# Reshaping a nanobody against a UrcA family protein

A cysteine lies midway along a short strand of the target, a UrcA family protein from Burkholderiales. That strand, its adjoining loops and the nearby helices form the site that a 122-residue nanobody is modelled to cover.

The target sequence, which may be one domain of the protein, is: MEAVSVQYMKIKSGLVWAGLWWALVPHANAVIGPYPTIRVKELPDPLRSVWVELKPEMTPMSHCAVAFDSHTDGEKMLIRCSIHIKMSAEGERRAMRYCEEKRAEKNIKAPCRLVQE

The starting nanobody is: QVQLQESGGGLVQAGGSLRLSCAASGSIFSILLMGWYRQAPGKEREFVATITSGGRINYADSVKGRFTISRDNAKNTVYLQMNSLKPEDTAVYYCAVLGRPPRSSDLAELYWGQGTQVTVSS

Predicted complex (target, then binder):
Amino acid sequence: MEAVSVQYMKIKSGLVWAGLWWALVPHANAVIGPYPTIRVKELPDPLRSVWVELKPEMTPMSHCAVAFDSHTDGEKMLIRCSIHIKMSAEGERRAMRYCEEKRAEKNIKAPCRLVQE
Amino acid sequence: QVQLQESGGGLVQAGGSLRLSCAASGSIFSILLMGWYRQAPGKEREFVATITSGGRINYADSVKGRFTISRDNAKNTVYLQMNSLKPEDTAVYYCAVLGRPPRSSDLAELYWGQGTQVTVSS
Repeated sequence: MEAVSVQYMKIKSGLVWAGLWWALVPHANAVIGPYPTIRVKELPDPLRSVWVELKPEMTPMSHCAVAFDSHTDGEKMLIRCSIHIKMSAEGERRAMRYCEEKRAEKNIKAPCRLVQE
Repeated sequence: QVQLQESGGGLVQAGGSLRLSCAASGSIFSILLMGWYRQAPGKEREFVATITSGGRINYADSVKGRFTISRDNAKNTVYLQMNSLKPEDTAVYYCAVLGRPPRSSDLAELYWGQGTQVTVSS
């Protein structure tokens, strides 16, 4: 039951405890959770500043996914956000899907990751 | 497709002023944020100033008091008034827009302009 509705499952930095959970977390398609994450402070400055400035206009159901192969070349960076979504798990899935679709189009090698505070 | 065209860059002596403009065109349903970033050769592209659709403004510490961002919502245009320019302000200045494309009620996407060169001579 919960597994189907929890596309949100994940491997993450929360893995300090998740070392116990990692075996159960698939990372197959970008649209199936749990999703990999990245902390806001680890983002290239352009992506971090966009997220910080957008955050007050987001809801708890809104999510952003990022991918980048460079900290200096904007053409090698992307951010996709899902906003105006009524369910957090759907928001995460859509942000990841949008990001992975664009990442493929731009030939960015690093995978998309959900932004976490 | 969204296109951003920066203008207003150039060569100016230290202490001088320039006004940058960036017009967004193409299919955008709503603009959430507009801003300016800059990149000097060999350096990371850095935040300069942003303005949200609600009018909230932020500046990098290095430009506070010297630069002013504004926007004209009717023209989908953002401006950067740069006063008291210093040689360290020399960079390519990029317009950035975070907006929602057509046919997507929930996607917000970041768009970049091609950049305009600002050179401040001592």

Residues are numbered sequentially along each chain, not by an antibody scheme. Every structure and outcome here is computed: a prediction, not an assay, decides each comparison.

In the starting model, the nanobody's CDR3 loop runs along the target strand containing Cys81, while CDR1, CDR2 and the framework meet the helical stretch from Asp45 to Glu57. Each trial makes one or more replacements in the best nanobody so far, called the baseline.

## Trial 1: Thr50Tyr

By the model's reckoning, the Thr50Tyr variant is a weaker binder than the baseline. This CDR2 threonine rests against the target's Glu53, and tyrosine keeps the contact while adding a hydrogen bond. However, the binder's Asn58 loses its own bond to Glu53, and its Phe47 leaves the target's Ser49. The ring may disturb its neighbours more than its new bond repays.

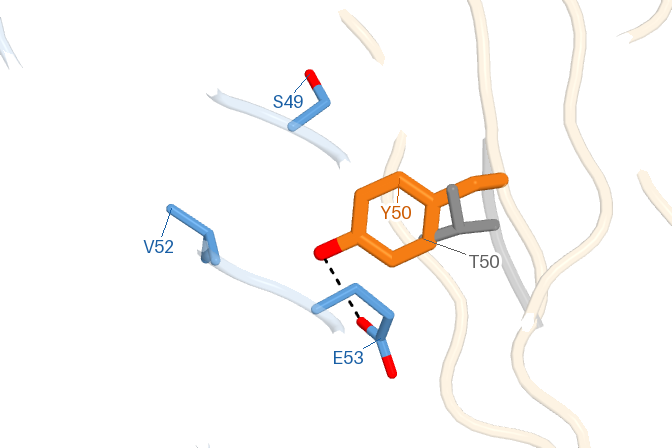
Thr50Tyr beside target Ser49 and Glu53, with the old side chain gray, the new one orange and target residues blue. Here and below, any dashes link polar atoms that lie close in one sampled model; a bond that most other predictions lack is treated as absent in the text.

## Trial 2: Leu110Tyr

Built from the same baseline, the Leu110Tyr variant is predicted to be much the weaker binder. Leu110, in CDR3, bridges the target's Val50 and Ile79, whereas tyrosine reaches only Val50. The binder's Asp106 also loses a hydrogen bond to target Ser82. A branched aliphatic side chain probably fits this hydrophobic spot better than a large, flat ring.

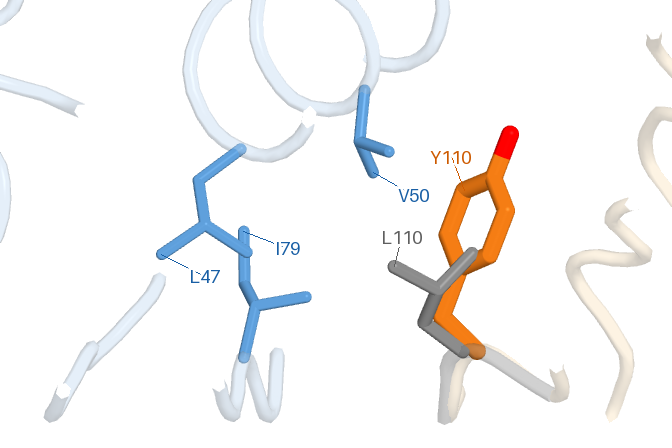
Leu110Tyr near target Leu47, Val50 and Ile79.

## Trial 3: Arg56Lys/Leu110Phe

The predicted binding of Arg56Lys/Leu110Phe is judged far worse than the baseline's. In the baseline, Arg56 of CDR2 forms a salt bridge with target Glu53 and a hydrogen bond to its backbone. The variant cannot be placed reliably on the target, so its contacts are unknown, and this trial cannot divide the blame between the replacements.

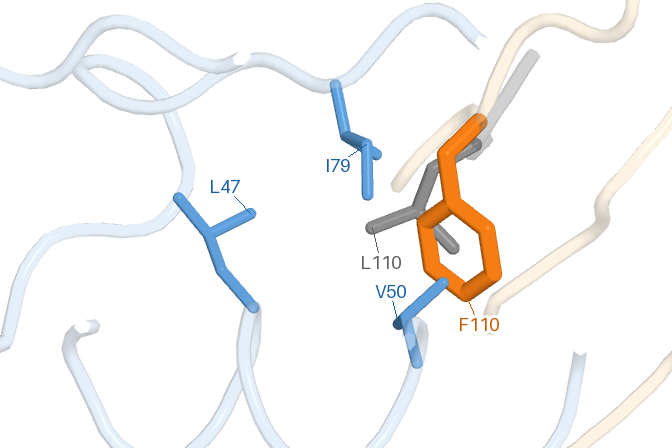
Leu110Phe near target Leu47, Val50 and Ile79.

## Trial 4: Thr52Ala

With Thr52Ala installed, the nanobody is expected to bind about as well as before. This CDR2 threonine only grazes target Glu53, and alanine makes no consistent contact, so there seems to be little to lose. The starting design remains the baseline.

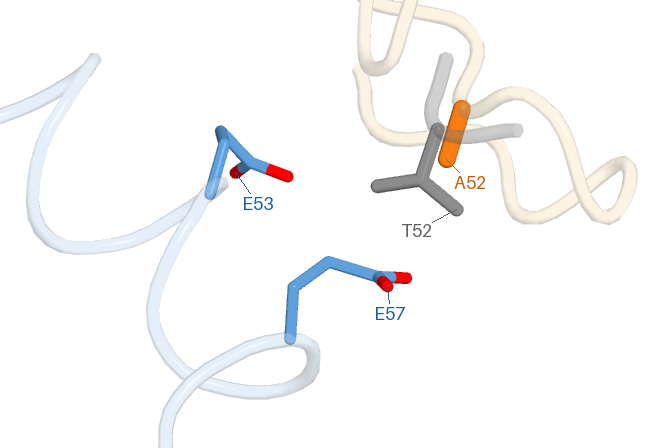
Thr52Ala near target Glu53 and Glu57.

## Trial 5: Ala108Tyr

Versus the baseline, the Ala108Tyr variant is predicted to be the stronger binder. Ala108, in CDR3, engages target Cys81 through a hydrogen bond between backbones. Tyrosine preserves it, lays its ring against target Ile83 and His84, and forms a hydrogen bond to His84. Meanwhile, the binder's Asp106 trades target Arg94 and Tyr98 for closer engagement of Ser82 through His84.

The gain plausibly comes from covering surface that alanine is too short to reach. Ala108Tyr is carried forward.

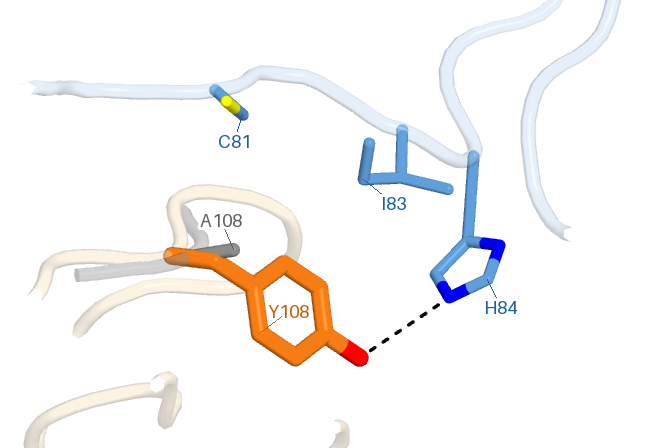
Ala108Tyr beside target Cys81, Ile83 and His84.

## Trial 6: Asp106Thr

The model rates Asp106Thr a weaker binder than the new baseline. Here Asp106, in CDR3, forms hydrogen bonds to target Ser82 and the backbone of Ile83, His84 and Ile85. Threonine still touches His84 and Ile85, but its hydrogen bonding shrinks to a backbone link with Ile83. A hydroxyl appears to be a poor substitute for a carboxylate, which can accept bonds from several directions.

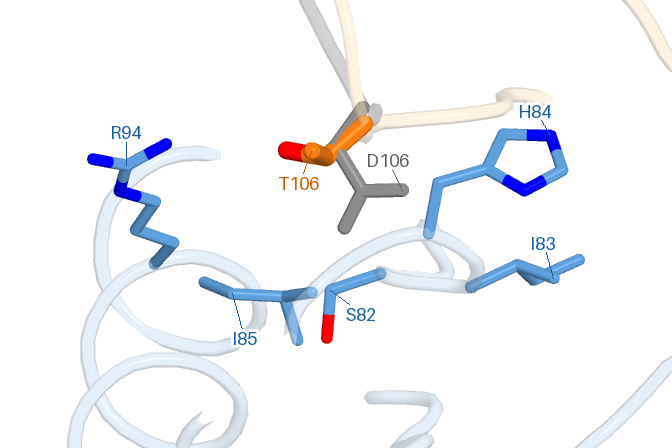
Asp106Thr among target Ser82, Ile83, His84, Ile85 and Arg94.

## Trial 7: Ser105Glu/Leu107Tyr

Toward the target, the Ser105Glu/Leu107Tyr variant is predicted to be the weaker binder. In CDR3, Ser105 forms a hydrogen bond to target Arg94, while glutamate instead uses its backbone to bond with His84. Tyr107 lies against target Arg80 and Tyr98, just as leucine does. Between them, the binder's Asp106 regains Arg94 and Tyr98 but lets go of Ser82. The contacts are mostly exchanged, and they do not single out either replacement.

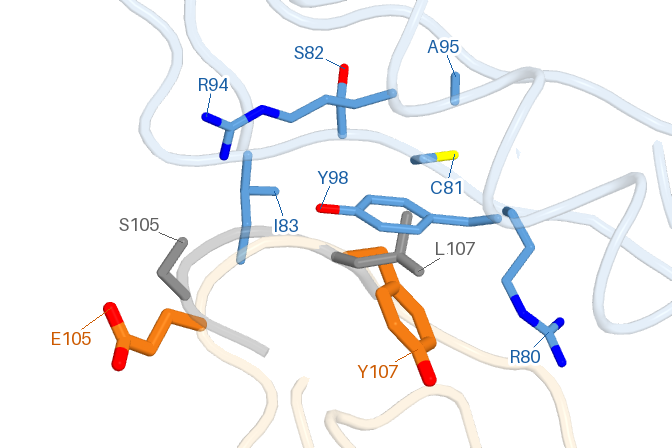
Ser105Glu/Leu107Tyr near target Arg80, Ser82, Arg94 and Tyr98.

## Trial 8: Glu109Tyr

Set against the baseline, the computed binding of Glu109Tyr is worse. Glu109, in CDR3, lies along target Arg80 and forms a salt bridge with it. Tyrosine maintains the contact but has no negative charge to offer. With no other contact changing, the lost charge pairing is the likely cause.

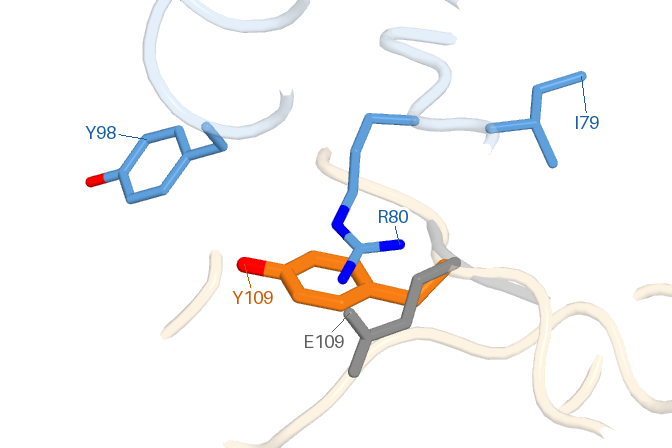
Glu109Tyr near target Ile79, Arg80 and Tyr98.

## Trial 9: Asn58Ile/Ser105Trp

With Asn58Ile/Ser105Trp in place, the nanobody is modelled as an inferior binder. In CDR2, isoleucine still touches target Glu53 but cannot reproduce asparagine's hydrogen bond, and nearby Arg56 loses its bond to the Glu53 backbone. In CDR3, Trp105 exchanges serine's bond to target Arg94 for contact with Ile85. Thinning the polar network around Glu53 may be costly, although neither replacement is tested alone.

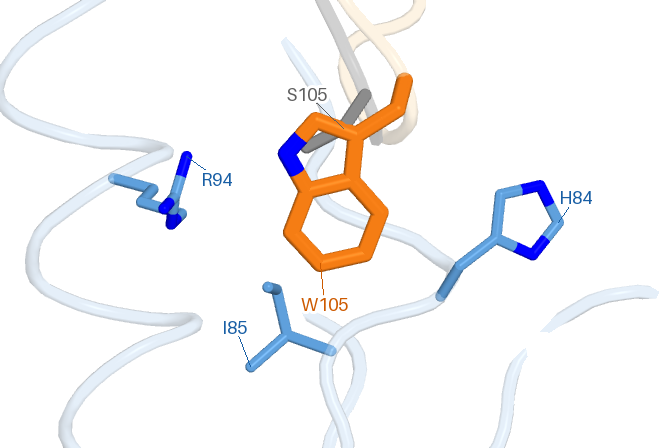
Ser105Trp near target His84, Ile85 and Arg94.

## Trial 10: Leu98Phe/Ser105Leu

Compared with the baseline, Leu98Phe/Ser105Leu is predicted to bind more strongly. Leu98, at the base of CDR3, touches target Val50 and Leu54, while phenylalanine spans Leu54 and Cys81, linking helix to strand. Leu105 gives up the hydrogen bond to target Arg94 and only brushes Ile83. Elsewhere, the binder's Leu33 gains target Leu54 as its Leu32 leaves it, and its Tyr37 shifts from target Pro46 to Val50.

A ring filling hydrophobic space is an attractive explanation, but the credit belongs to the pair. Both replacements join Ala108Tyr in the baseline.

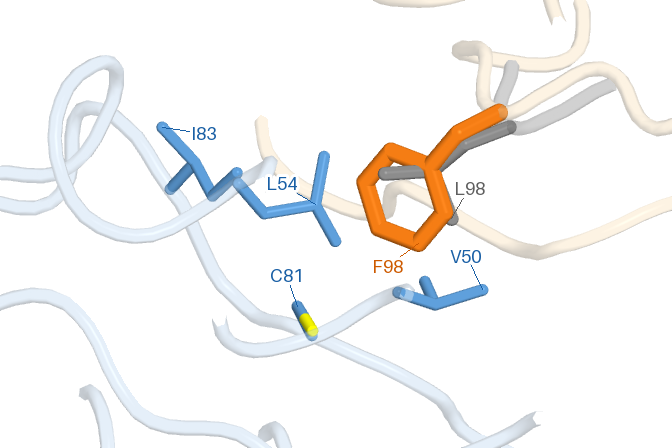
Leu98Phe among target Val50, Leu54, Cys81 and Ile83.

## Trial 11: Asp106Pro

By the model's reckoning, Asp106Pro binds less well than the baseline. Asp106 now forms a salt bridge with target Arg94, hydrogen bonds to Ser82 and Tyr98, and a backbone link with Ile83. Proline retains only a faint contact with Arg94. It lacks both a carboxylate and a backbone NH, and it constrains the loop, any of which could explain the decline.

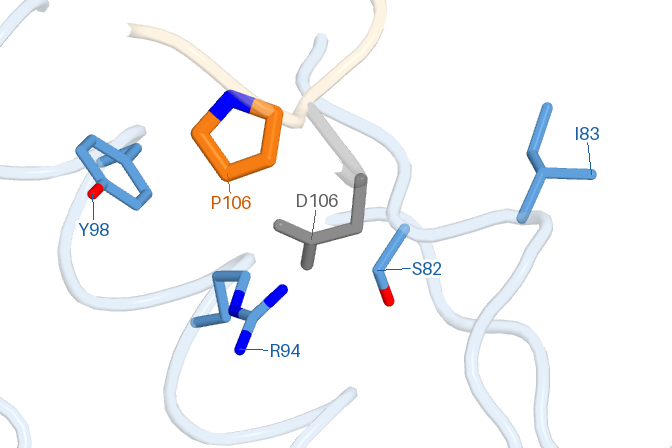
Asp106Pro near target Ser82, Ile83, Arg94 and Tyr98.

## Trial 12: Leu32Trp

The Leu32Trp variant is predicted to be neither clearly stronger nor weaker than the baseline. Leu32, in CDR1, touches target Glu57, and tryptophan extends this to Glu53 and Leu54. The neighbouring Leu33 of the binder loses Leu54, however, and framework contacts rearrange. Broader coverage brings no evident net gain, and the replacement is not kept.

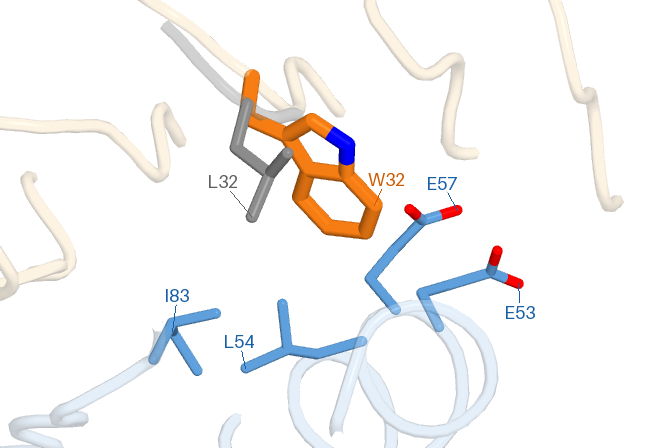
Leu32Trp beside target Glu53, Leu54 and Glu57.

## Trial 13: Asp106Ser/Tyr108Asp

The modelled binding of Asp106Ser/Tyr108Asp is judged worse than the baseline's. Ser106 makes no lasting contact, abandoning aspartate's polar network. Asp108 keeps the backbone bond to target Cys81 but loses the ring's contact with Ile83 and His84. Either loss could matter, and a carboxylate two positions along does not appear to stand in for the original.

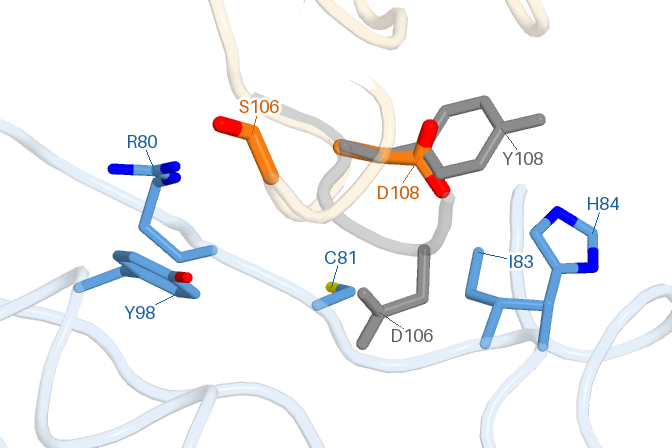
Asp106Ser/Tyr108Asp near target Cys81, Ile83, His84 and Tyr98, with the old binder laid onto the new pose.

## Trial 14: Leu107Trp

With Leu107Trp installed, the nanobody is expected to be an inferior binder. Leucine touches both target Arg80 and Tyr98, while tryptophan keeps only Tyr98. As with the tyrosine tried here earlier, a larger ring finds no new partner, which suggests that leucine already suits the space.

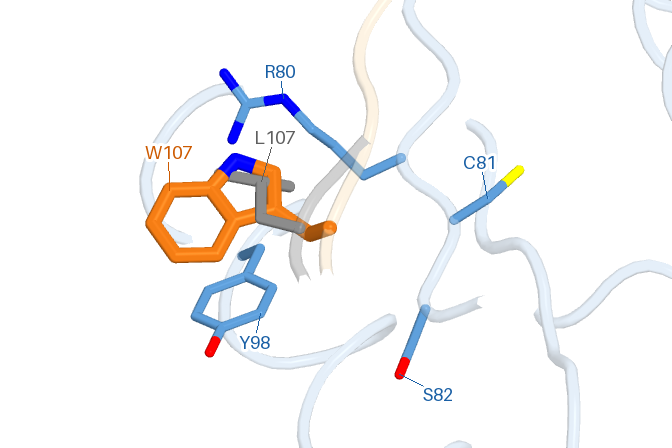
Leu107Trp near target Arg80, Cys81, Ser82 and Tyr98.

## Trial 15: Leu32Phe

Versus the baseline, Leu32Phe is predicted to be the stronger binder. Phenylalanine extends leucine's contact with target Glu57 to Glu53 and Leu54. The binder's Phe98 also picks up target Val50, while its Leu33 loses Leu54. Tryptophan reaches the same helix residues without benefit, so those contacts alone do not explain the gain; the smaller ring may simply fit more comfortably. Leu32Phe is carried forward.

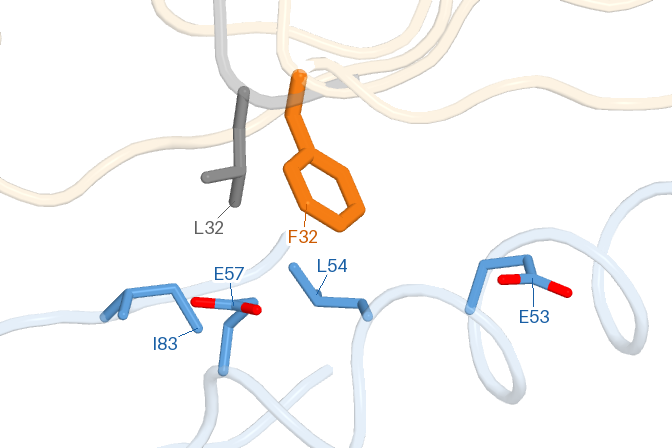
Leu32Phe beside target Glu53, Leu54 and Glu57.

## Trial 16: Leu110Phe

The model rates Leu110Phe, now on its own, a far weaker binder than the baseline. Phenylalanine touches target Val50 and Ile79 just as leucine does, although the binder's Asp106 slips from target Ile85 and Tyr98 toward His84. These small changes hardly account for so large a drop. Since every variant with a ring here fares badly, shape probably matters more than which residues are touched.

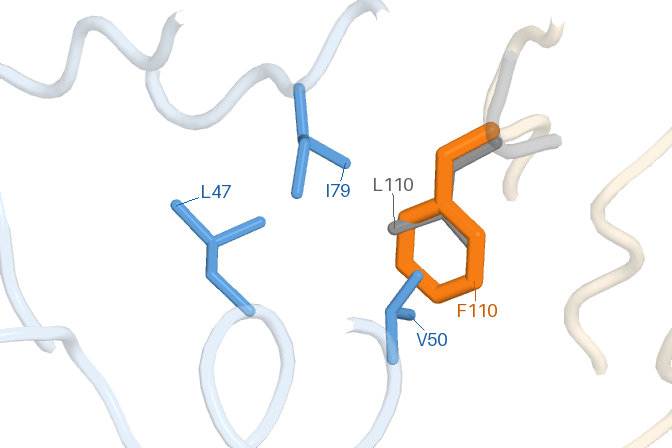
Leu110Phe near target Leu47, Val50 and Ile79.

## Trial 17: Thr52Asn/Asp106Lys

Built from the same baseline, Thr52Asn/Asp106Lys is predicted to be much the weaker binder. Asn52, like threonine, only skims target Glu53. Lys106 keeps the backbone bond to target Ile83 and touches His84 and Ile85, but loses the bonds to Ser82 and Tyr98 and the salt bridge with Arg94. Charge reversal near an arginine is the likelier culprit, although this trial does not isolate it.

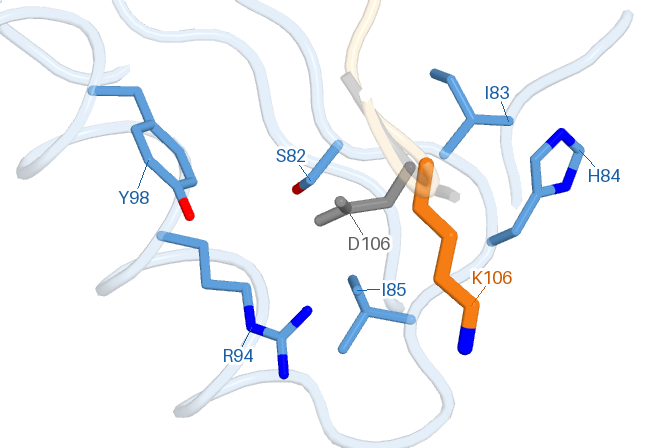
Asp106Lys among target Ser82, Ile83, His84, Ile85, Arg94 and Tyr98.

## The final design

The best design is the trial 15 variant, Leu32Phe/Leu98Phe/Ser105Leu/Ala108Tyr. It is predicted to bind far better than the starting nanobody, and its interface is modelled with confidence.

Its sequence is: QVQLQESGGGLVQAGGSLRLSCAASGSIFSIFLMGWYRQAPGKEREFVATITSGGRINYADSVKGRFTISRDNAKNTVYLQMNSLKPEDTAVYYCAVFGRPPRSLDLYELYWGQGTQVTVSS

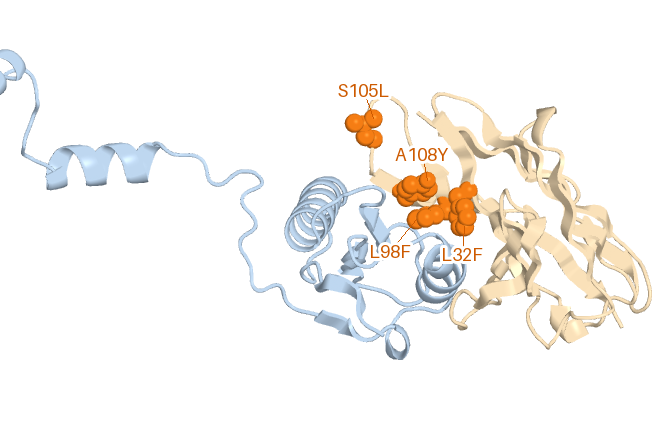
The final complex, with the target pale blue, the binder pale orange and side chains that differ from the start shown as orange spheres.

## What this target wants from a binder

The predictions favor a CDR3 whose backbone pairs with target Cys81 and Ile83, with acidic side chains facing the target's arginines. Binder Asp106 serves Arg94, Ser82 and Tyr98, and every variant replacing it fares worse. Binder Glu109 supplies the charge that complements Arg80.

They favor aromatic rings at particular places: tyrosine at binder position 108, over target Ile83, and phenylalanine at 32, against the helix at Leu54. Phenylalanine at 98, between target Leu54 and Cys81, is supported only in combination with Leu105. Leucine remains preferred at binder position 107, beside target Arg80 and Tyr98, and especially at 110, between Val50 and Ile79.

Around target Glu53, the favored design retains the binder's polar Arg56 and Asn58 and its small Thr50, while position 52 tolerates alanine. Framework residues Tyr37, Gln39, Glu44, Arg45, Phe47 and Trp112, all untested, complete the interface around target Pro46, Ser49 and Thr72.

The changes to avoid, on these predictions, are removing either CDR3 acid that faces an arginine and placing bulky rings at binder positions 50, 107 or 110.